Q: The target is an immunoglobulin V-set domain-containing protein from Mytilus galloprovincialis.

Target sequence: MNTVQTINSFGVIWFSCYVYIIQGEPVWRVNEKVSGYGDNLTLFCLIDDCCTKAAGWIKFDPVYKTIYLDVRNSKNNTSKDKYAATISNTGFSLVIKNIQKEDINIKYSCLYGFEKSRKKILSQSDAFRGKYSK

Starting antibody Fv, numbered sequentially along each chain: VH: QVQLQQPGAELVKPGASVKLSCKASGYTFTSYDMNWVKQRPGQGLEWIGNIYPRSGKTNYNERFKSKATLTVDTSSSTAYMQLSSLTSDDSAVYYCARLDGYKLVLDYWGQGTLVTVSA VL: EIVMTQAAPSVPVTPGESVSISCRSSKSQEEDIAYIYLYWFLQRPGQSPQLLIYRVSNRFSGVPDRFSGSGSGTAFTLRISRVEAEDVGVYYCLQADGKTFTFGAGTKLELK

Predicted complex (target, then binder):
Amino acid sequence: MNTVQTINSFGVIWFSCYVYIIQGEPVWRVNEKVSGYGDNLTLFCLIDDCCTKAAGWIKFDPVYKTIYLDVRNSKNNTSKDKYAATISNTGFSLVIKNIQKEDINIKYSCLYGFEKSRKKILSQSDAFRGKYSK
Amino acid sequence: QVQLQQPGAELVKPGASVKLSCKASGYTFTSYDMNWVKQRPGQGLEWIGNIYPRSGKTNYNERFKSKATLTVDTSSSTAYMQLSSLTSDDSAVYYCARLDGYKLVLDYWGQGTLVTVSA
Amino acid sequence: EIVMTQAAPSVPVTPGESVSISCRSSKSQEEDIAYIYLYWFLQRPGQSPQLLIYRVSNRFSGVPDRFSGSGSGTAFTLRISRVEAEDVGVYYCLQADGKTFTFGAGTKLELK
């Protein structure tokens, strides 16, 4: 595999470098848009080979507030009425229950181990389909 | 009970290489990063780098990238650090330390290996 | 590259007194993550380092409550109330920054 010494070898080398770059910081996305306020919205942080390290969520409103230090640790859970979380081998989720205007157009970040995703706004168009997406 | 076993001492010649071992027991070796730390006599601690045994992925302090190479043998639950092109500046105690990924703490440390580089 | 500064290389103390040890981060980026992952270690003479405090202010298991940590921004403090003889050694702060760790130079606690 690594013995090919052609333009493909250069491509493989560059692809390997790109893979390292892509495997850098965590990334989160909205699982599925919801129809309106009051629905439960799920964010998902993509982590390959998850989860042997602390898996957390932070929001910025506009000052940072920790939602979960680790989604598995129930002692972090003053937010159980508002938030829930799941884990799998492909990542971990934040469920924002009963989504409201105050949850939208603020930044969120997921953390895995010491690595943090970019602060990214949960926009109205990311959260909602149809009427409320605007 | 978690233990990290390191040899007590290594005597090596300038220009040679040495491979230091850290044998882990009492936990799932592949689930915890292993860290390496240098301490020259009478000096402070310097972080060298770490390795995640399941994937072999490493992170290095830039100052040690050309000096240290971290590897693991998962079948023997042993982490290794090879130091190359040894000089007197490499004479130090070298510790391994486990990262508890859930609390994000360096909770268990080996007793250290004293490396002495002398002609 | 983050630099961790412990300005006092040593602090003399009488048993029973309280002492504070300071640590400052150079703060190489705008994000606040650095002060979340700030640790204190004690290295007693002839021993491996041992963890005292993690994430600024959390005492590690088995650490006496006379040890406490505090701080925000780039400035952090380890406080030791009612110092005992067993507290003699070198105290290091450590900051984790994404994939790397940086130690301060250490502060030696000495009995008068």

A: All structures and binding outcomes here are computed rather than measured.

Q: What does leucine do in place of both heavy Gly101, which hydrogen-bonds to target Ala54 backbone to backbone, and light Ala96, which touches target Phe114?

A: The modelled interface deteriorates sharply. Both contacts survive, but heavy Leu101 presses on target Lys53, whose salt bridge with heavy Asp33 disappears, as does heavy Tyr52's hydrogen bond. Crowding of the lysine may contribute.

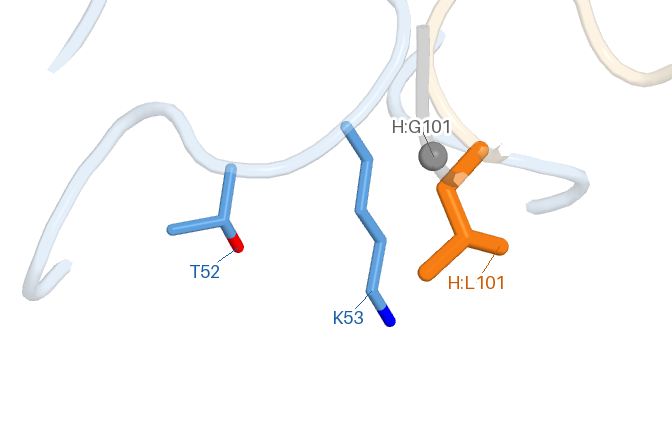
Leucine (orange) in place of heavy Gly101 (gray), with target Thr52 and Lys53 (blue). Dashes in these pictures mark polar contacts in a single prediction; a bond that most other predictions lack is treated as absent in the text.

Q: How about glutamine in place of heavy Leu104 and glycine in place of light Phe101? Both original residues touch target Phe114, and the leucine also meets Ala54 and Gly113.

A: This is a poorer predicted binder. The glutamine keeps those contacts and hydrogen-bonds to target Gly113's backbone, but the glycine reaches nothing. Target Phe114 probably loses some nonpolar cover.

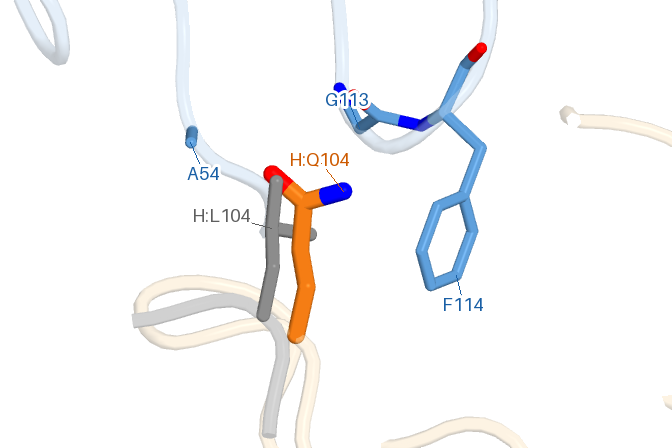
Glutamine in place of heavy Leu104, with target Ala54, Gly113 and Phe114.

Q: Take leucine in place of heavy Arg54, and serine in place of light Arg55 and Lys99. Respectively, these form a salt bridge with target Asp49, graze Leu69 and touch Glu115.

A: The combination is predicted to be deleterious. Light Ser99 hydrogen-bonds to target Glu115, but the Asp49 bridge goes, along with heavy Asp33's bridge to Lys53. Lost charge pairing is a plausible cause.

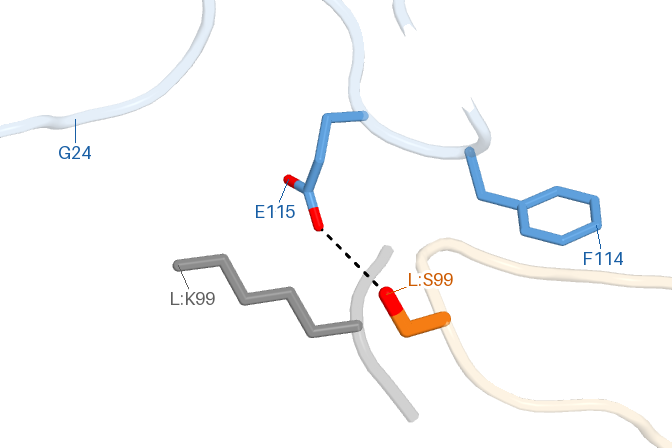
Serine in place of light Lys99, with target Gly24, Phe114 and Glu115.

Q: And asparagine in place of heavy Tyr52, which hydrogen-bonds to target Thr52, with arginine in place of light Lys99, beside target Glu115?

A: The pair is predicted to be neutral and is not kept. The asparagine only brushes target Thr52, while the arginine forms a salt bridge with Glu115. Loss and gain may cancel, or both may matter little.

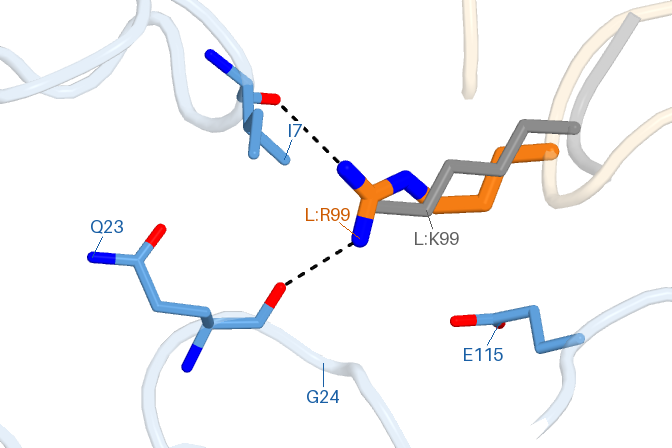
Arginine in place of light Lys99, with target Ile7, Gln23, Gly24 and Glu115.

Q: What follows from leucine in place of heavy Asp33, the partner of target Lys53, and threonine in place of light Asp32, which rests against target Tyr64?

A: This is a far poorer predicted binder, with no reliable placement on the target. Leucine cannot balance the lysine's charge, a possible cause, though the changes cannot be separated.

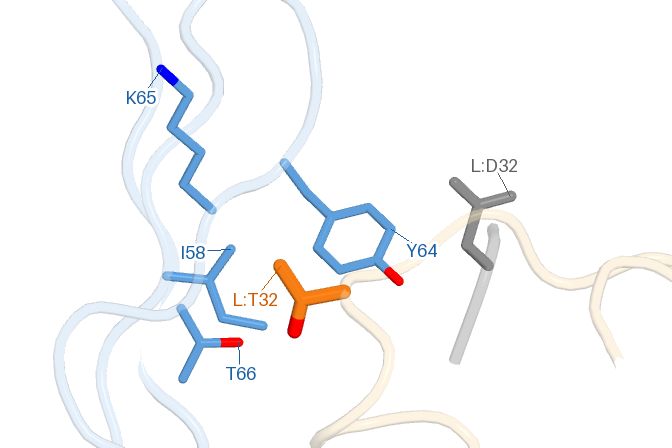
Threonine in place of light Asp32, overlaid on the earlier pose, with target Ile58, Tyr64, Lys65 and Thr66.

Q: Consider arginine in place of heavy Tyr102, which lies against target Arg72, and tryptophan in place of light Tyr37, against target Phe114.

A: The modelled interface improves, and this variant becomes the current lead. Heavy Arg102 forms a salt bridge with target Asp70 while staying against Arg72, despite their like charges. Light Trp37 offers target Phe114 a broader ring. Either change could account for the gain.

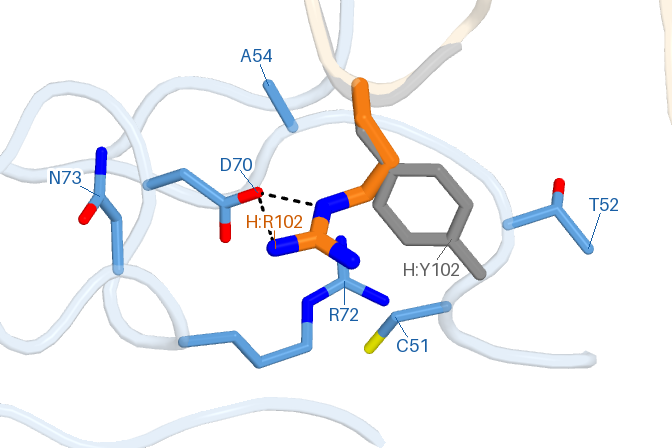
Arginine in place of heavy Tyr102, with target Cys51, Thr52, Ala54, Asp70, Arg72 and Asn73.

Q: On that lead, what about isoleucine in place of heavy Leu99, threonine in place of heavy Gly101 and aspartate in place of light Gly98? The leucine contacts target Phe114, light Gly98 skims it, and heavy Gly101 bonds to target Ala54.

A: Together they are predicted to be deleterious. The isoleucine still meets target Phe114, and the aspartate finds no steady partner. The threonine keeps the backbone bond but leans on target Lys53, again suggesting limited room.

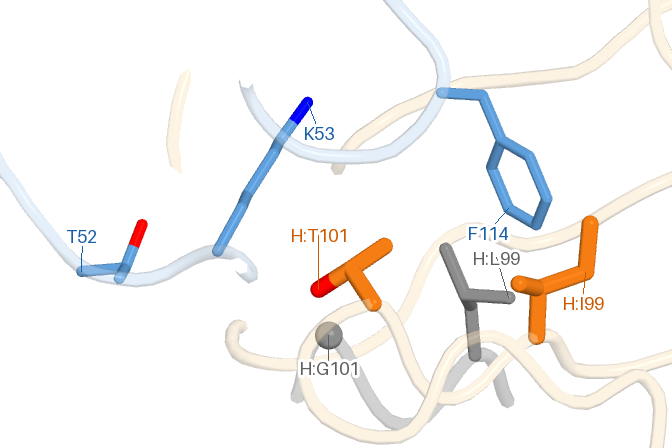
Threonine in place of heavy Gly101 and isoleucine in place of heavy Leu99, with target Thr52, Lys53 and Phe114.

Q: Suppose we have tyrosine in place of heavy Asp33, proline in place of light Ile36 and lysine in place of light Gly98. The aspartate pairs with target Lys53; the others lightly touch target Tyr64 and Leu69, and Phe114, respectively.

A: The modelled interface deteriorates greatly. All the new residues make only glancing contact, and heavy Tyr52 loses its hydrogen bond. Leaving target Lys53 without its acidic partner probably contributes.

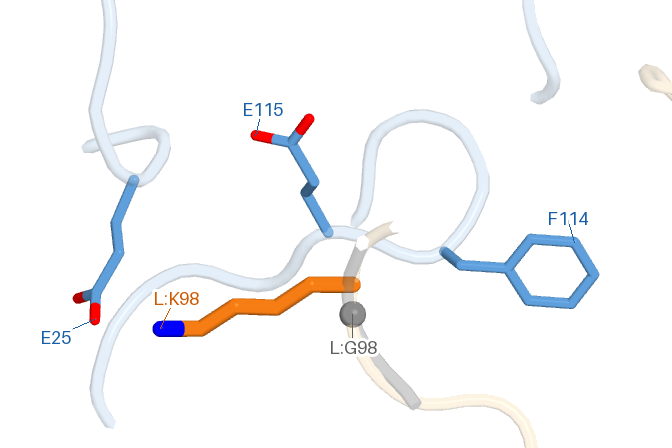
Lysine in place of light Gly98, with target Glu25, Phe114 and Glu115.

Q: How does the lead take phenylalanine in place of heavy Leu99, against target Phe114, and serine in place of light Asp32, which now pairs with target Lys116?

A: It becomes a poorer predicted binder. The phenylalanine retains the Phe114 contact, but the serine has no steady partner, so the missing salt bridge is a likely factor.

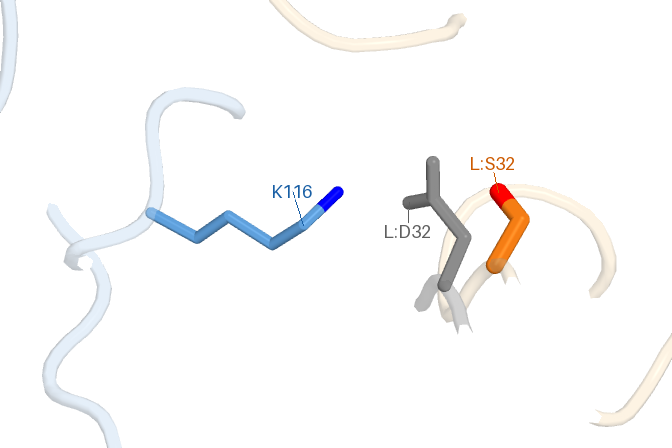
Serine in place of light Asp32, with target Lys116.

Q: What of threonine in place of heavy Asp33, paired with target Lys53, and phenylalanine in place of light Trp37, against target Phe114?

A: These changes are predicted to be deleterious. The phenylalanine reaches target Leu69 and Leu111 as well as Phe114, but the threonine scarcely meets Lys53. The extra nonpolar contact apparently cannot make up for the lost charge pair.

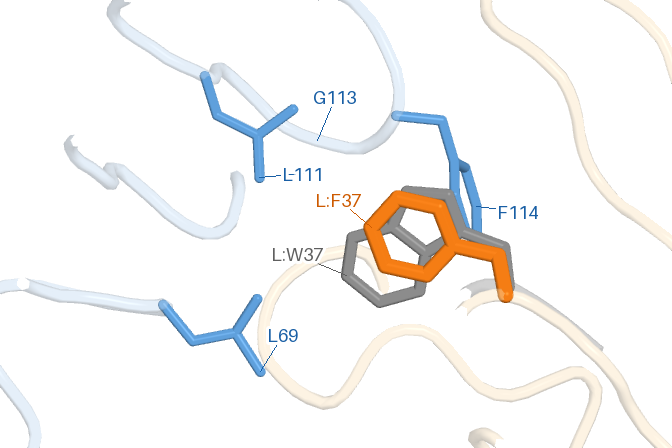
Phenylalanine in place of light Trp37, with target Leu69, Leu111, Gly113 and Phe114.

Q: Take lysine in place of heavy Leu104, asparagine in place of light Asp32 and leucine in place of light Ile33. Respectively, these touch target Gly113 and Phe114, pair with Lys116, and contact Ile58, Tyr64, Leu111 and Lys116.

A: The result is a much poorer predicted binder. The lysine hydrogen-bonds to target Gly113's backbone but brings charge beside Phe114. A backbone hydrogen bond replaces the Lys116 salt bridge, and light Leu33 retains only target Ile58 and Tyr64. Each could contribute.

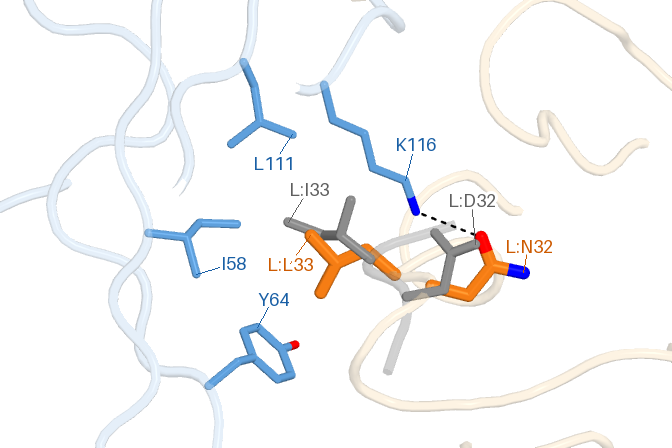
Leucine in place of light Ile33 and asparagine in place of light Asp32, with target Ile58, Tyr64, Leu111 and Lys116.

Q: What about asparagine in place of heavy Tyr52, glycine in place of light Ala34 and isoleucine in place of light Tyr35? Only heavy Tyr52 has a steady contact, its hydrogen bond to target Thr52.

A: The set is predicted to be beneficial and carries forward into the current lead. The Thr52 bond goes, but light Ile35 meets target Ile58, light Gly34 grazes Tyr64, and light Asp32 gains a salt bridge and backbone hydrogen bond with target Lys119. The glycine may let this light-chain loop settle better, though no change is isolated.

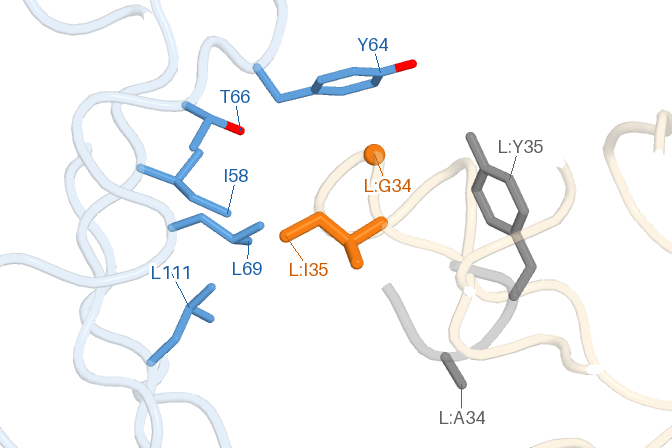
Isoleucine in place of light Tyr35 and glycine in place of light Ala34, the earlier binder overlaid on this pose, with target Ile58, Tyr64, Thr66, Leu69 and Leu111.

Q: And phenylalanine in place of heavy Gly101, bonded to target Ala54, with asparagine in place of heavy Arg102, which pairs with target Asp70 and touches Arg72?

A: The modelled interface deteriorates severely. The asparagine hydrogen-bonds to target Arg72, but salt bridges to Asp70, Lys53 and Lys119 vanish. The phenylalanine presses on target Lys53, so crowding and lost charge pairing may both matter.

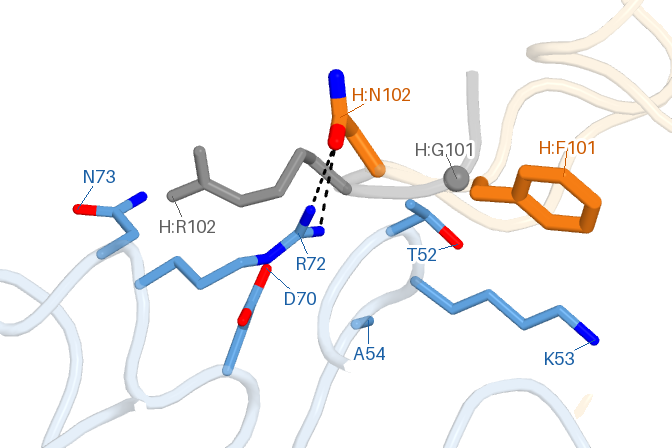
Asparagine in place of heavy Arg102 and phenylalanine in place of heavy Gly101, with target Thr52, Lys53, Ala54, Asp70, Arg72 and Asn73.

Q: Consider valine in place of heavy Leu104, which spans target Ala54, Gly113 and Phe114, and isoleucine in place of light Phe101, also against Phe114.

A: This variant is a poorer predicted binder. The valine misses target Ala54, the isoleucine hardly reaches Phe114, and the Lys119 bridge is lost. Despite new contacts elsewhere, the smaller side chains probably fill this site less well.

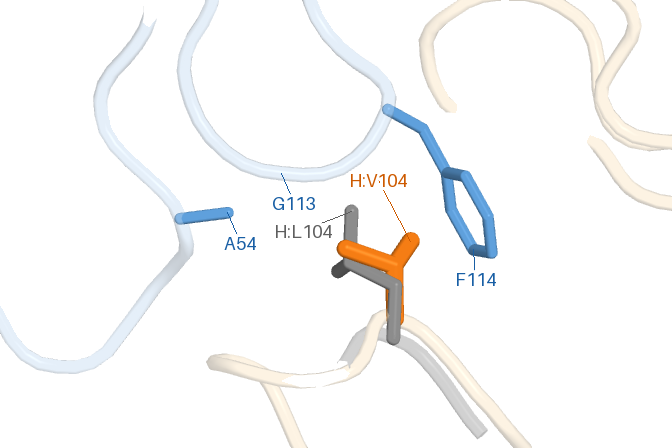
Valine in place of heavy Leu104, with target Ala54, Gly113 and Phe114.

Q: What happens with serine in place of heavy Thr30, lysine in place of heavy Leu99 and glycine in place of light Ile33? The threonine has no steady contact, the leucine touches target Phe114, and the isoleucine meets target Ile58 and Lys116.

A: They are predicted to be strongly deleterious, and the binder's position becomes uncertain. Putting charge beside target Phe114 and removing the isoleucine's nonpolar surface are both plausible causes.

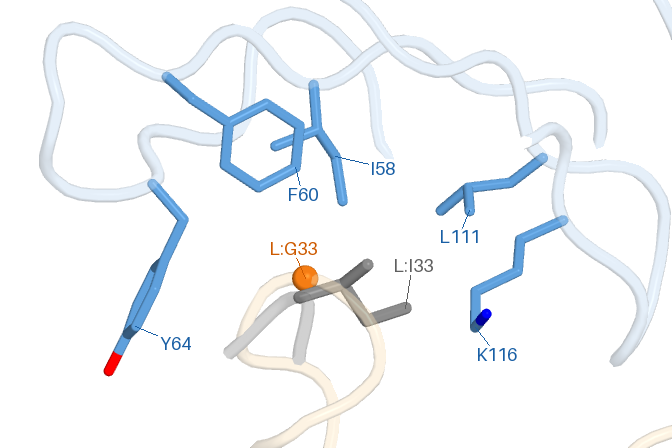
Glycine in place of light Ile33, overlaid on the earlier pose, with target Ile58, Phe60, Tyr64, Leu111 and Lys116.

Q: Which design is best overall?

A: The one carrying heavy Asn52 and Arg102 with light Gly34, Ile35 and Trp37. It is a far better predicted binder than the start, with a confidently modelled interface.

Its sequence: VH: QVQLQQPGAELVKPGASVKLSCKASGYTFTSYDMNWVKQRPGQGLEWIGNINPRSGKTNYNERFKSKATLTVDTSSSTAYMQLSSLTSDDSAVYYCARLDGRKLVLDYWGQGTLVTVSA VL: EIVMTQAAPSVPVTPGESVSISCRSSKSQEEDIGIIWLYWFLQRPGQSPQLLIYRVSNRFSGVPDRFSGSGSGTAFTLRISRVEAEDVGVYYCLQADGKTFTFGAGTKLELK

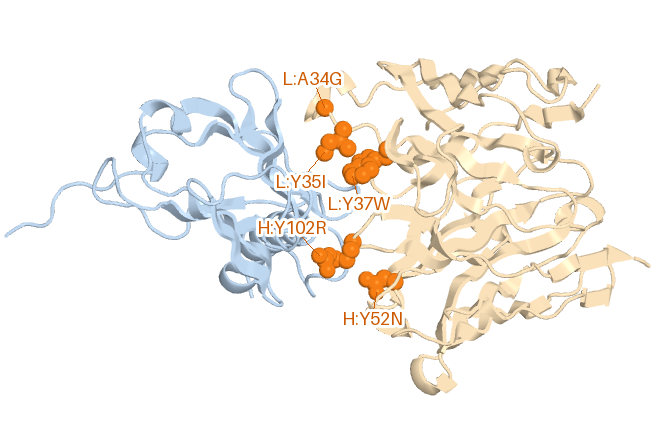
The final complex, target pale blue and binder pale orange, with side chains that differ from the start as orange spheres.

Q: What does this target want from a binder?

A: The predictions favor nonpolar side chains around target Phe114, supplied by heavy Leu99 and Leu104 and light Ala96, Trp37 and Phe101, with light Ile33 and Ile35 against target Ile58. They also favor complementary charges: heavy Asp33 for target Lys53, light Asp32 for Lys116 and Lys119, heavy Arg54 for Asp49, heavy Arg102 for Asp70, and a basic residue at light 99 for Glu115. Heavy 101 seems best left as glycine, its backbone bonded to target Ala54, while heavy Tyr52's hydrogen bond appears dispensable.

They disfavor removing either aspartate, adding bulk at heavy 101, and shrinking or charging the nonpolar side chains around target Phe114. Because every variant combines changes, these preferences remain inferences.